Tuning a minibinder against endoribonuclease YbeY

The target is bacterial YbeY: MPVLLRSEIKHLPVTPAWMKKTAAALLRHAGRKHGELSILLVDDSRMTELNSTYRGMAGPTNVLSFPMAAEPVATAPQLLGDIVISVETATREAADCGRTVEDYLCILLVHGLVHLLGYDHERGAEDAAAMTAMEKELLCKISAAKVLAPLSE

The starting design is a 65-residue minibinder: SAEENMRAYEALRQAWRRYRRNGDEAREELREAYRRYRALGLPPSGPSLSDEEWREVERIAGVAQ

In silico complex, binder last:
Amino acid sequence: MPVLLRSEIKHLPVTPAWMKKTAAALLRHAGRKHGELSILLVDDSRMTELNSTYRGMAGPTNVLSFPMAAEPVATAPQLLGDIVISVETATREAADCGRTVEDYLCILLVHGLVHLLGYDHERGAEDAAAMTAMEKELLCKISAAKVLAPLSE
Amino acid sequence: SAEENMRAYEALRQAWRRYRRNGDEAREELREAYRRYRALGLPPSGPSLSDEEWREVERIAGVAQ
């Protein structure tokens, strides 16, 4: 299965099926339909722990990515890594910017996936533009008649 | 450091994934990755593994008892 979804929270603002379908579509559009992606949905408390432990930063954040190094020759589907989303932070930020939670979760999923695809490791202004372009392309492809503004950060 | 923590976590994820595919032939890799992970003071929790999987890693790695 290309998408593993787990949740540590009881009251999700979206269905698990919707999230898995959306993530699988993003993988296909990114040319990674045979890749694997792990998604974990958490609260702010759990995100604060992960952000401190693995990024050295205080407080929660909306999304964290945990990349997996690509194998030159793979004997199994490649795990791209993990995307962790704080549903509590995502819900607040969606409300603050006037977006539905679904739209905002798509933005966060795209942002997390683009990091897993390695755009961050080619640092510089050219890499930032390429990341933004990839984010816009993926968001466009999952929004059938609507183009969403990507997160710039 | 957070960078060391991330590398140890990545190594553990990879070792666990290989163990699930290959069984005992990957057991020593899993034991070593888990040893290094715990030596950094990191808890048996993380985004890729369920609580049940973390308990299974502990049983297989032989360090919890």

The site on YbeY combines a largely nonpolar patch (Tyr54, Phe66, Met68) with the acidic Glu36 and Asp82 and the basic Arg6. The binder lays its first helix along this surface, while its loop around Pro47 reaches target Phe66, Val84 and Arg6. All structures and binding outcomes here are computational estimates, and none has been measured.

Round 1 makes p.Arg17Asn and p.Pro43Leu in the binder. Arg17, on helix 1, forms a salt bridge with target Glu36, hydrogen-bonds to the Pro77 backbone and rests against Leu79; loop residue Pro43 grazes target Glu49. The change is predicted to hurt binding badly, so the starting design remains the baseline. Neither new residue holds a contact, and asparagine is probably too short to replace arginine, besides lacking its charge.

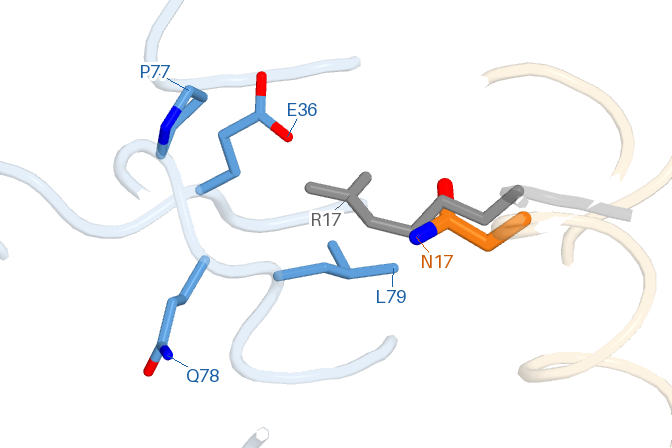
The p.Arg17Asn site, with the old side chain gray, the new one orange, and target Glu36, Pro77 and Leu79 blue. Throughout, dashed lines are the polar contacts of just the one model drawn; the discussion ignores those that don't recur across predictions.

Round 2 pairs p.Glu10Arg with p.Tyr37Met. Glu10, on helix 1, hydrogen-bonds to the backbone of target Ala69, and Tyr37, on helix 2, to target Tyr54. Per the model, the pair probably leaves recognition intact, and the baseline stays. Arg10 bonds to the target's Pro67 backbone and leans on Met68, while Met37 only brushes Tyr54. Gains and losses may cancel.

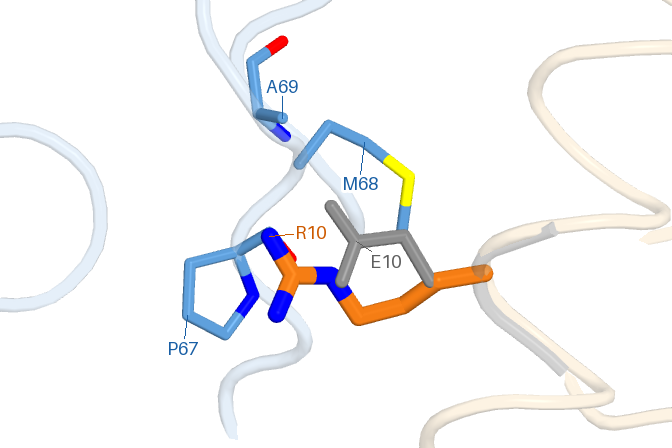
The p.Glu10Arg site beside target Pro67, Met68 and Ala69.

Round 3 tries p.Tyr9Asp and p.Ser48Glu. Tyr9, on helix 1, sits against target Tyr54 and Phe66; loop residue Ser48 hydrogen-bonds to target Asp82 and, through its backbone, Arg6. In silico, affinity declines sharply. The variant cannot be placed reliably, but one carboxylate against aromatic rings and another near Asp82 are plausible liabilities.

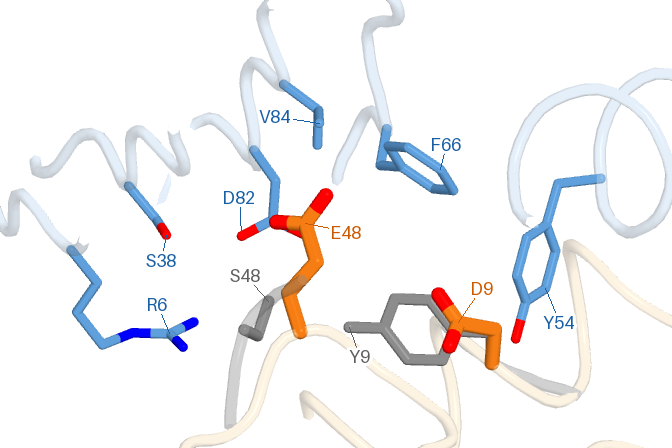
Mutations p.Tyr9Asp and p.Ser48Glu overlaid on the baseline pose, with target Arg6, Tyr54, Phe66 and Asp82.

Round 4 combines p.Tyr9His and p.Glu10Ala, replacing the ring against target Tyr54 and Phe66 and the glutamate bonded to target Ala69. In terms of predicted binding, this is an improvement, and both mutations enter the baseline. His9 keeps both aromatic partners, Ala10 nestles against target Met68 and Ala69, and binder Met6 and Gln14 gain contacts with that same target loop. Smaller side chains may let the helix settle closer, though the credit cannot be divided.

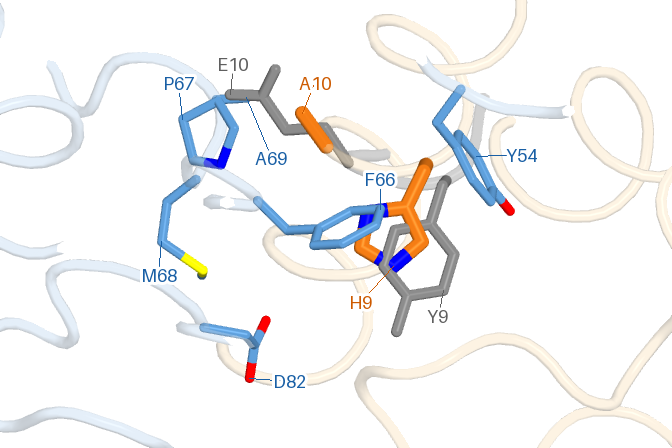
Mutations p.Tyr9His and p.Glu10Ala with target Tyr54, Phe66, Met68 and Ala69.

Round 5 makes p.Ala10Glu and p.Leu42Met. Ala10 lies against target Met68 and Ala69, and loop residue Leu42 skims target Thr53 and Tyr54. Scoring suggests poorer binding, so neither is kept. Met42 makes fuller contact and Glu10 regains its hydrogen bond, but the new Met6 and Gln14 contacts vanish. That fits a preference for a small residue at position 10, although Met42 could share the blame.

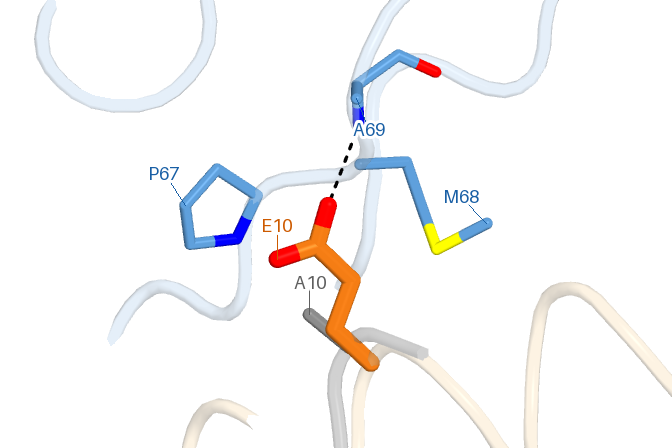
The p.Ala10Glu site beside target Pro67, Met68 and Ala69.

Round 6 brings p.Ala2Ile and p.Arg17Met. Ala2, at the start of helix 1, touches target Tyr54 and Arg55; Arg17 engages target Glu36, Met68, Pro77 and Leu79. The change hurts modelled binding. Ile2 adds contact with target Gly56, while Met17 keeps the nonpolar contacts but loses the salt bridge and hydrogen bond. Extra packing apparently cannot pay for those polar losses.

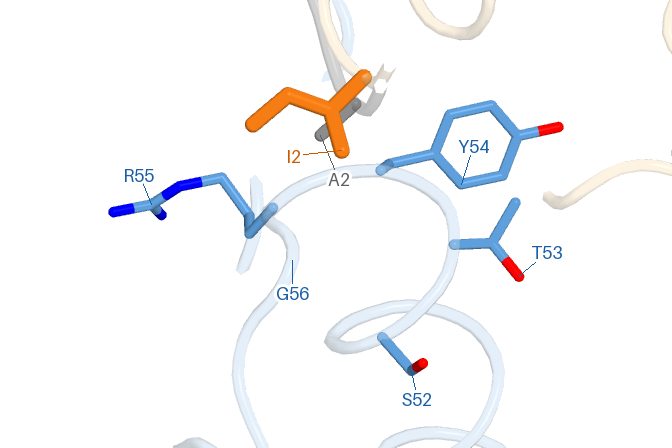
The p.Ala2Ile site with target Tyr54, Arg55 and Gly56.

Round 7 tests p.Arg13Lys and p.Arg17Lys. Arg13 rests on target Met68 and pairs with Asp82; Arg17, one helical turn along, links to target Glu36 and Pro77. Per the model, the swap probably impairs recognition severely. Lys13 still bridges to Asp82, but Lys17 retains only target Leu79. Positive charge alone seems insufficient, perhaps because lysine lacks arginine's reach and broad hydrogen-bonding head.

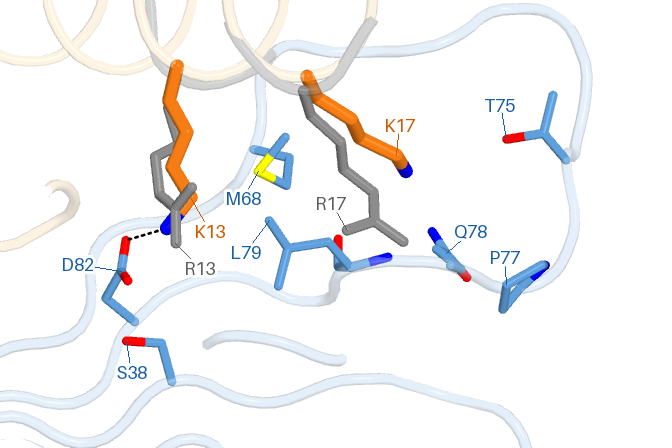
Mutations p.Arg13Lys and p.Arg17Lys with target Met68, Pro77, Leu79 and Asp82.

Round 8 introduces p.Arg13Leu and p.Pro47Asp. Arg13 holds target Asp82, while Pro47 lies on target Leu50 and Phe66 and bonds through its backbone to Arg6. In silico, affinity falls far below the baseline. No dependable pose emerges; removing a salt bridge and putting charge on a nonpolar surface could both contribute.

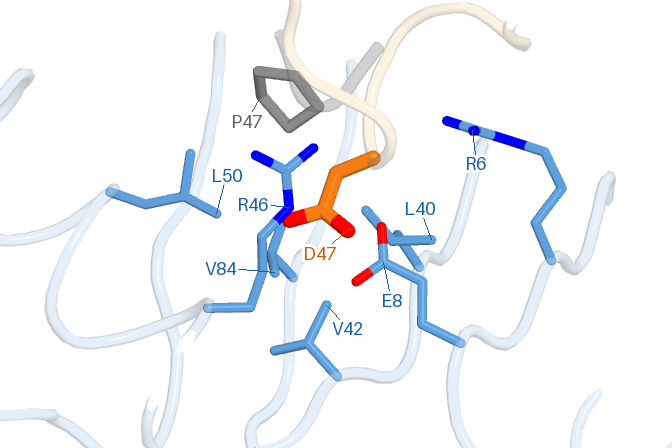
Mutation p.Pro47Asp overlaid on the baseline pose, with target Arg6, Leu40, Leu50 and Val84.

Round 9 makes p.Ser48Gly and p.Ser50Thr in the binder loop. Ser48 hydrogen-bonds to target Asp82, and Ser50 just reaches target Arg6. In terms of computed binding, the pair is a step forward and joins the baseline. Gly48 gives up the hydrogen bond, but Thr50 settles against Arg6 and binder Leu42 against target Tyr54. Pro47 trades target Arg6 and Leu50 for Val84. Glycine's flexibility and threonine's extra methyl may together reseat the loop.

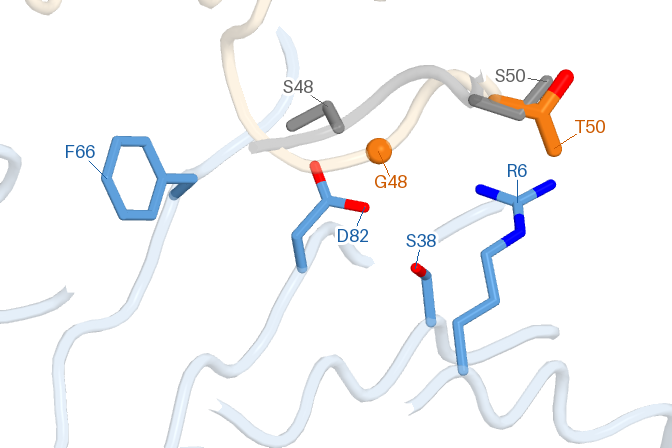
Mutations p.Ser48Gly and p.Ser50Thr with target Arg6, Ser38 and Asp82.

Round 10 tries p.Leu42Gly and p.Pro47His. Leu42 now covers target Tyr54, and Pro47 sits on target Phe66 and Val84. Scoring suggests much poorer binding. There is no trustworthy pose to inspect, but the loop plausibly loses both nonpolar packing and rigidity.

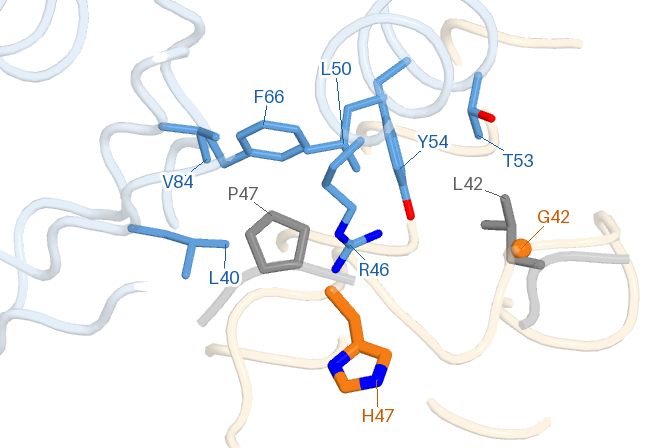
Mutations p.Leu42Gly and p.Pro47His overlaid on the baseline pose, with target Tyr54, Phe66 and Val84.

Round 11 pairs p.Arg13Thr with p.Glu53Tyr. Arg13 contacts target Met68 and Asp82, while Glu53, on helix 3, grazes target Arg6. The change is expected to hurt binding greatly. Thr13 keeps only Met68, Tyr53 finds no lasting partner, and binder Arg17 loses its bond to target Pro77. The missing Asp82 salt bridge is a likely contributor.

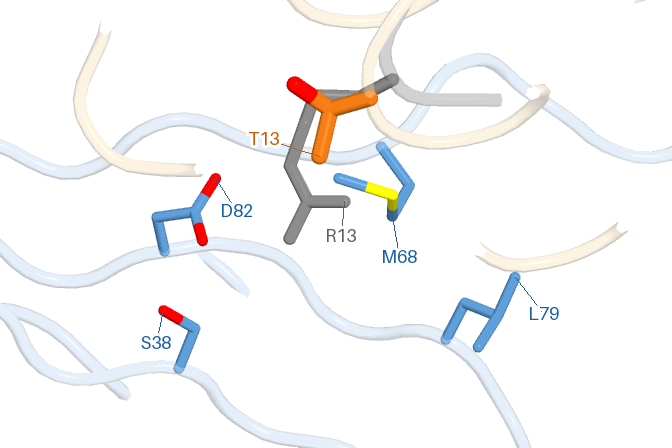
The p.Arg13Thr site with target Met68, Leu79 and Asp82.

Round 12 combines p.Arg13Phe and p.Gly46Leu. Arg13 pairs with target Asp82, and loop residue Gly46 lightly touches target Arg46 and Tyr54. Per the model, recognition probably suffers heavily. The binder's placement is uncertain, but phenylalanine cannot form a salt bridge, and leucine may crowd or strain the loop.

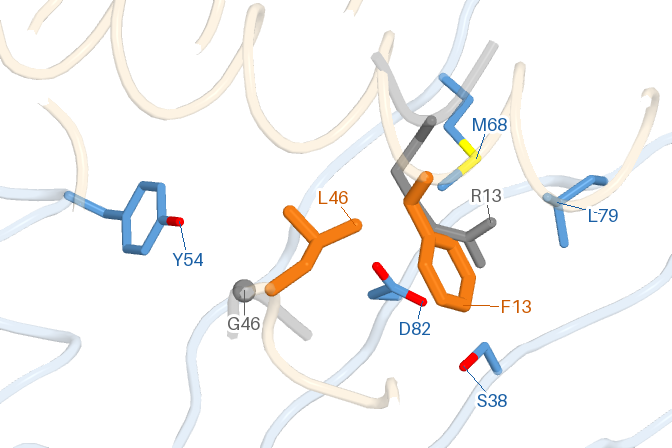
Mutations p.Arg13Phe and p.Gly46Leu with target Tyr54, Met68 and Asp82.

Round 13 tests p.Ala11Ser and p.Arg13Leu on helix 1. Ala11 hardly meets target Ala69, whereas Arg13 engages target Met68 and Asp82. In silico, affinity drops steeply. Ser11 stays peripheral, Leu13 keeps Met68 without the salt bridge, and binder Arg17 and Ser45 lose hydrogen bonds. Since contact at position 11 is unchanged, the lost arginine is the likelier cause, though it is not isolated.

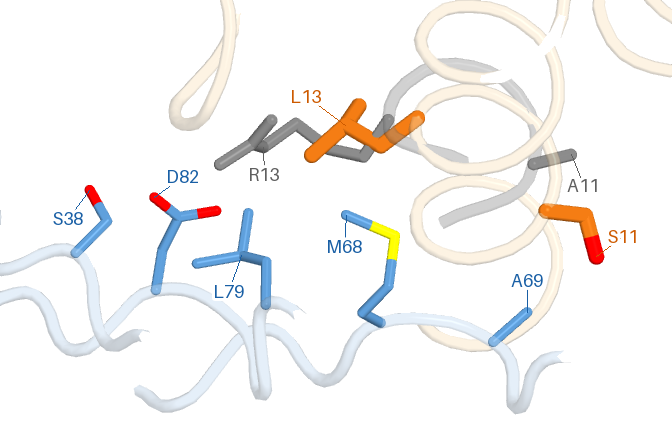
Mutations p.Ala11Ser and p.Arg13Leu with target Met68, Ala69 and Asp82.

Round 14 makes p.His9Val and p.Arg17Met. His9 lies against target Tyr54 and Phe66, and Arg17 spans target Glu36, Met68, Pro77 and Leu79. In terms of predicted binding, this is a large step backward. Val9 still touches both rings, but Met17 keeps only Leu79, and binder Arg13 leaves Met68 and approaches target Arg6. Repulsion between those arginines may compound the lost salt bridge.

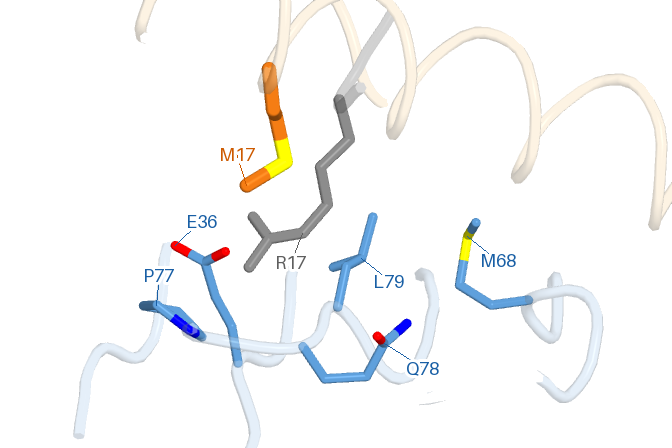
The p.Arg17Met site with target Glu36, Met68, Pro77 and Leu79.

Round 15 brings p.Arg13Gln and p.Gln14Leu. Arg13 bridges to target Asp82, and its neighbor Gln14 touches target Ala69 and bonds to the Ala70 backbone. Scoring suggests weaker binding. Both new residues lie against target Met68 without those polar links, and binder Tyr37 and Ser45 lose hydrogen bonds too. Again, packing seems an inadequate substitute.

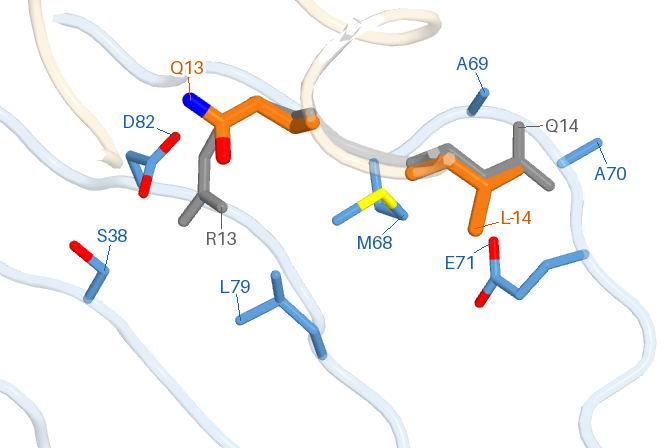
Mutations p.Arg13Gln and p.Gln14Leu with target Met68, Ala69, Ala70 and Asp82.

Round 16 tries p.Arg17Asn and p.Leu49Ile. Arg17 holds target Glu36, Met68, Pro77 and Leu79, while loop residue Leu49 brushes target Arg6. The change is predicted to hurt binding and is dropped. Ile49 remains marginal and Asn17 reaches only Leu79, which points to arginine's lost contacts as the probable cost.

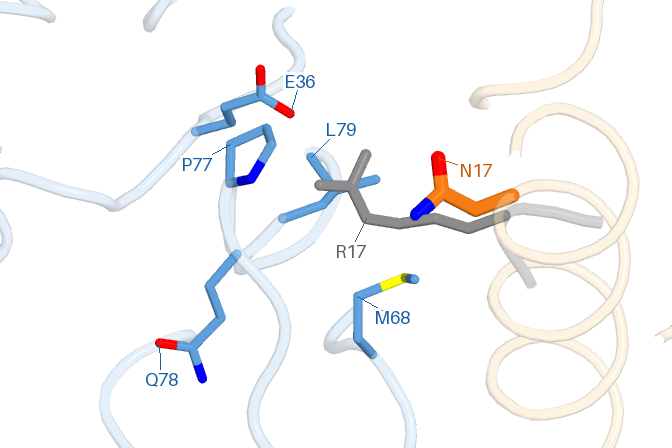
The p.Arg17Asn site with target Glu36, Met68, Pro77 and Leu79.

The best design is the round 9 baseline, carrying p.Tyr9His, p.Glu10Ala, p.Ser48Gly and p.Ser50Thr, and it is predicted to bind far better than the start.

Its sequence is: SAEENMRAHAALRQAWRRYRRNGDEAREELREAYRRYRALGLPPSGPGLTDEEWREVERIAGVAQ

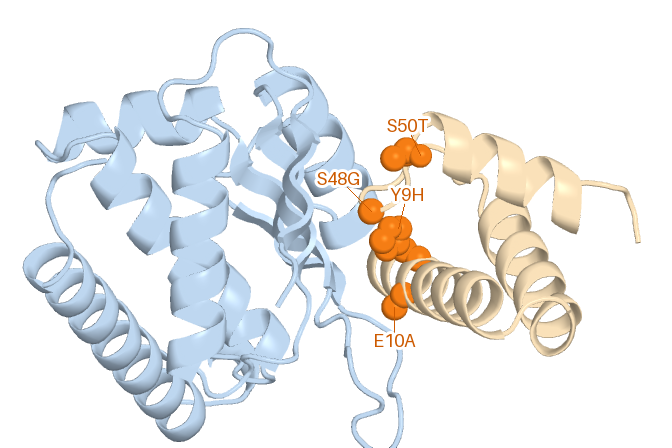
The final complex, with the target pale blue, the binder pale orange and the mutated side chains as orange spheres.

For this target, the predictions favor arginines at binder positions 13 and 17, facing target Asp82 and Glu36 respectively. Every variant replacing either fares worse, even with lysine, although each carries two mutations. Along the same helix, they favor keeping Met6 against target Tyr54 and Phe66, with a compact ring such as His9 beside it and a small Ala10 against target Met68 and Ala69.

In the binder loop, they favor nonpolar Leu42 and Pro47 over target Tyr54, Phe66 and Val84, and flexible Gly48 together with Thr50 near target Arg6. They argue against putting acids on the nonpolar patch or beside Asp82, stripping the loop of its packing residues, and trading either salt bridge for more hydrophobic contact.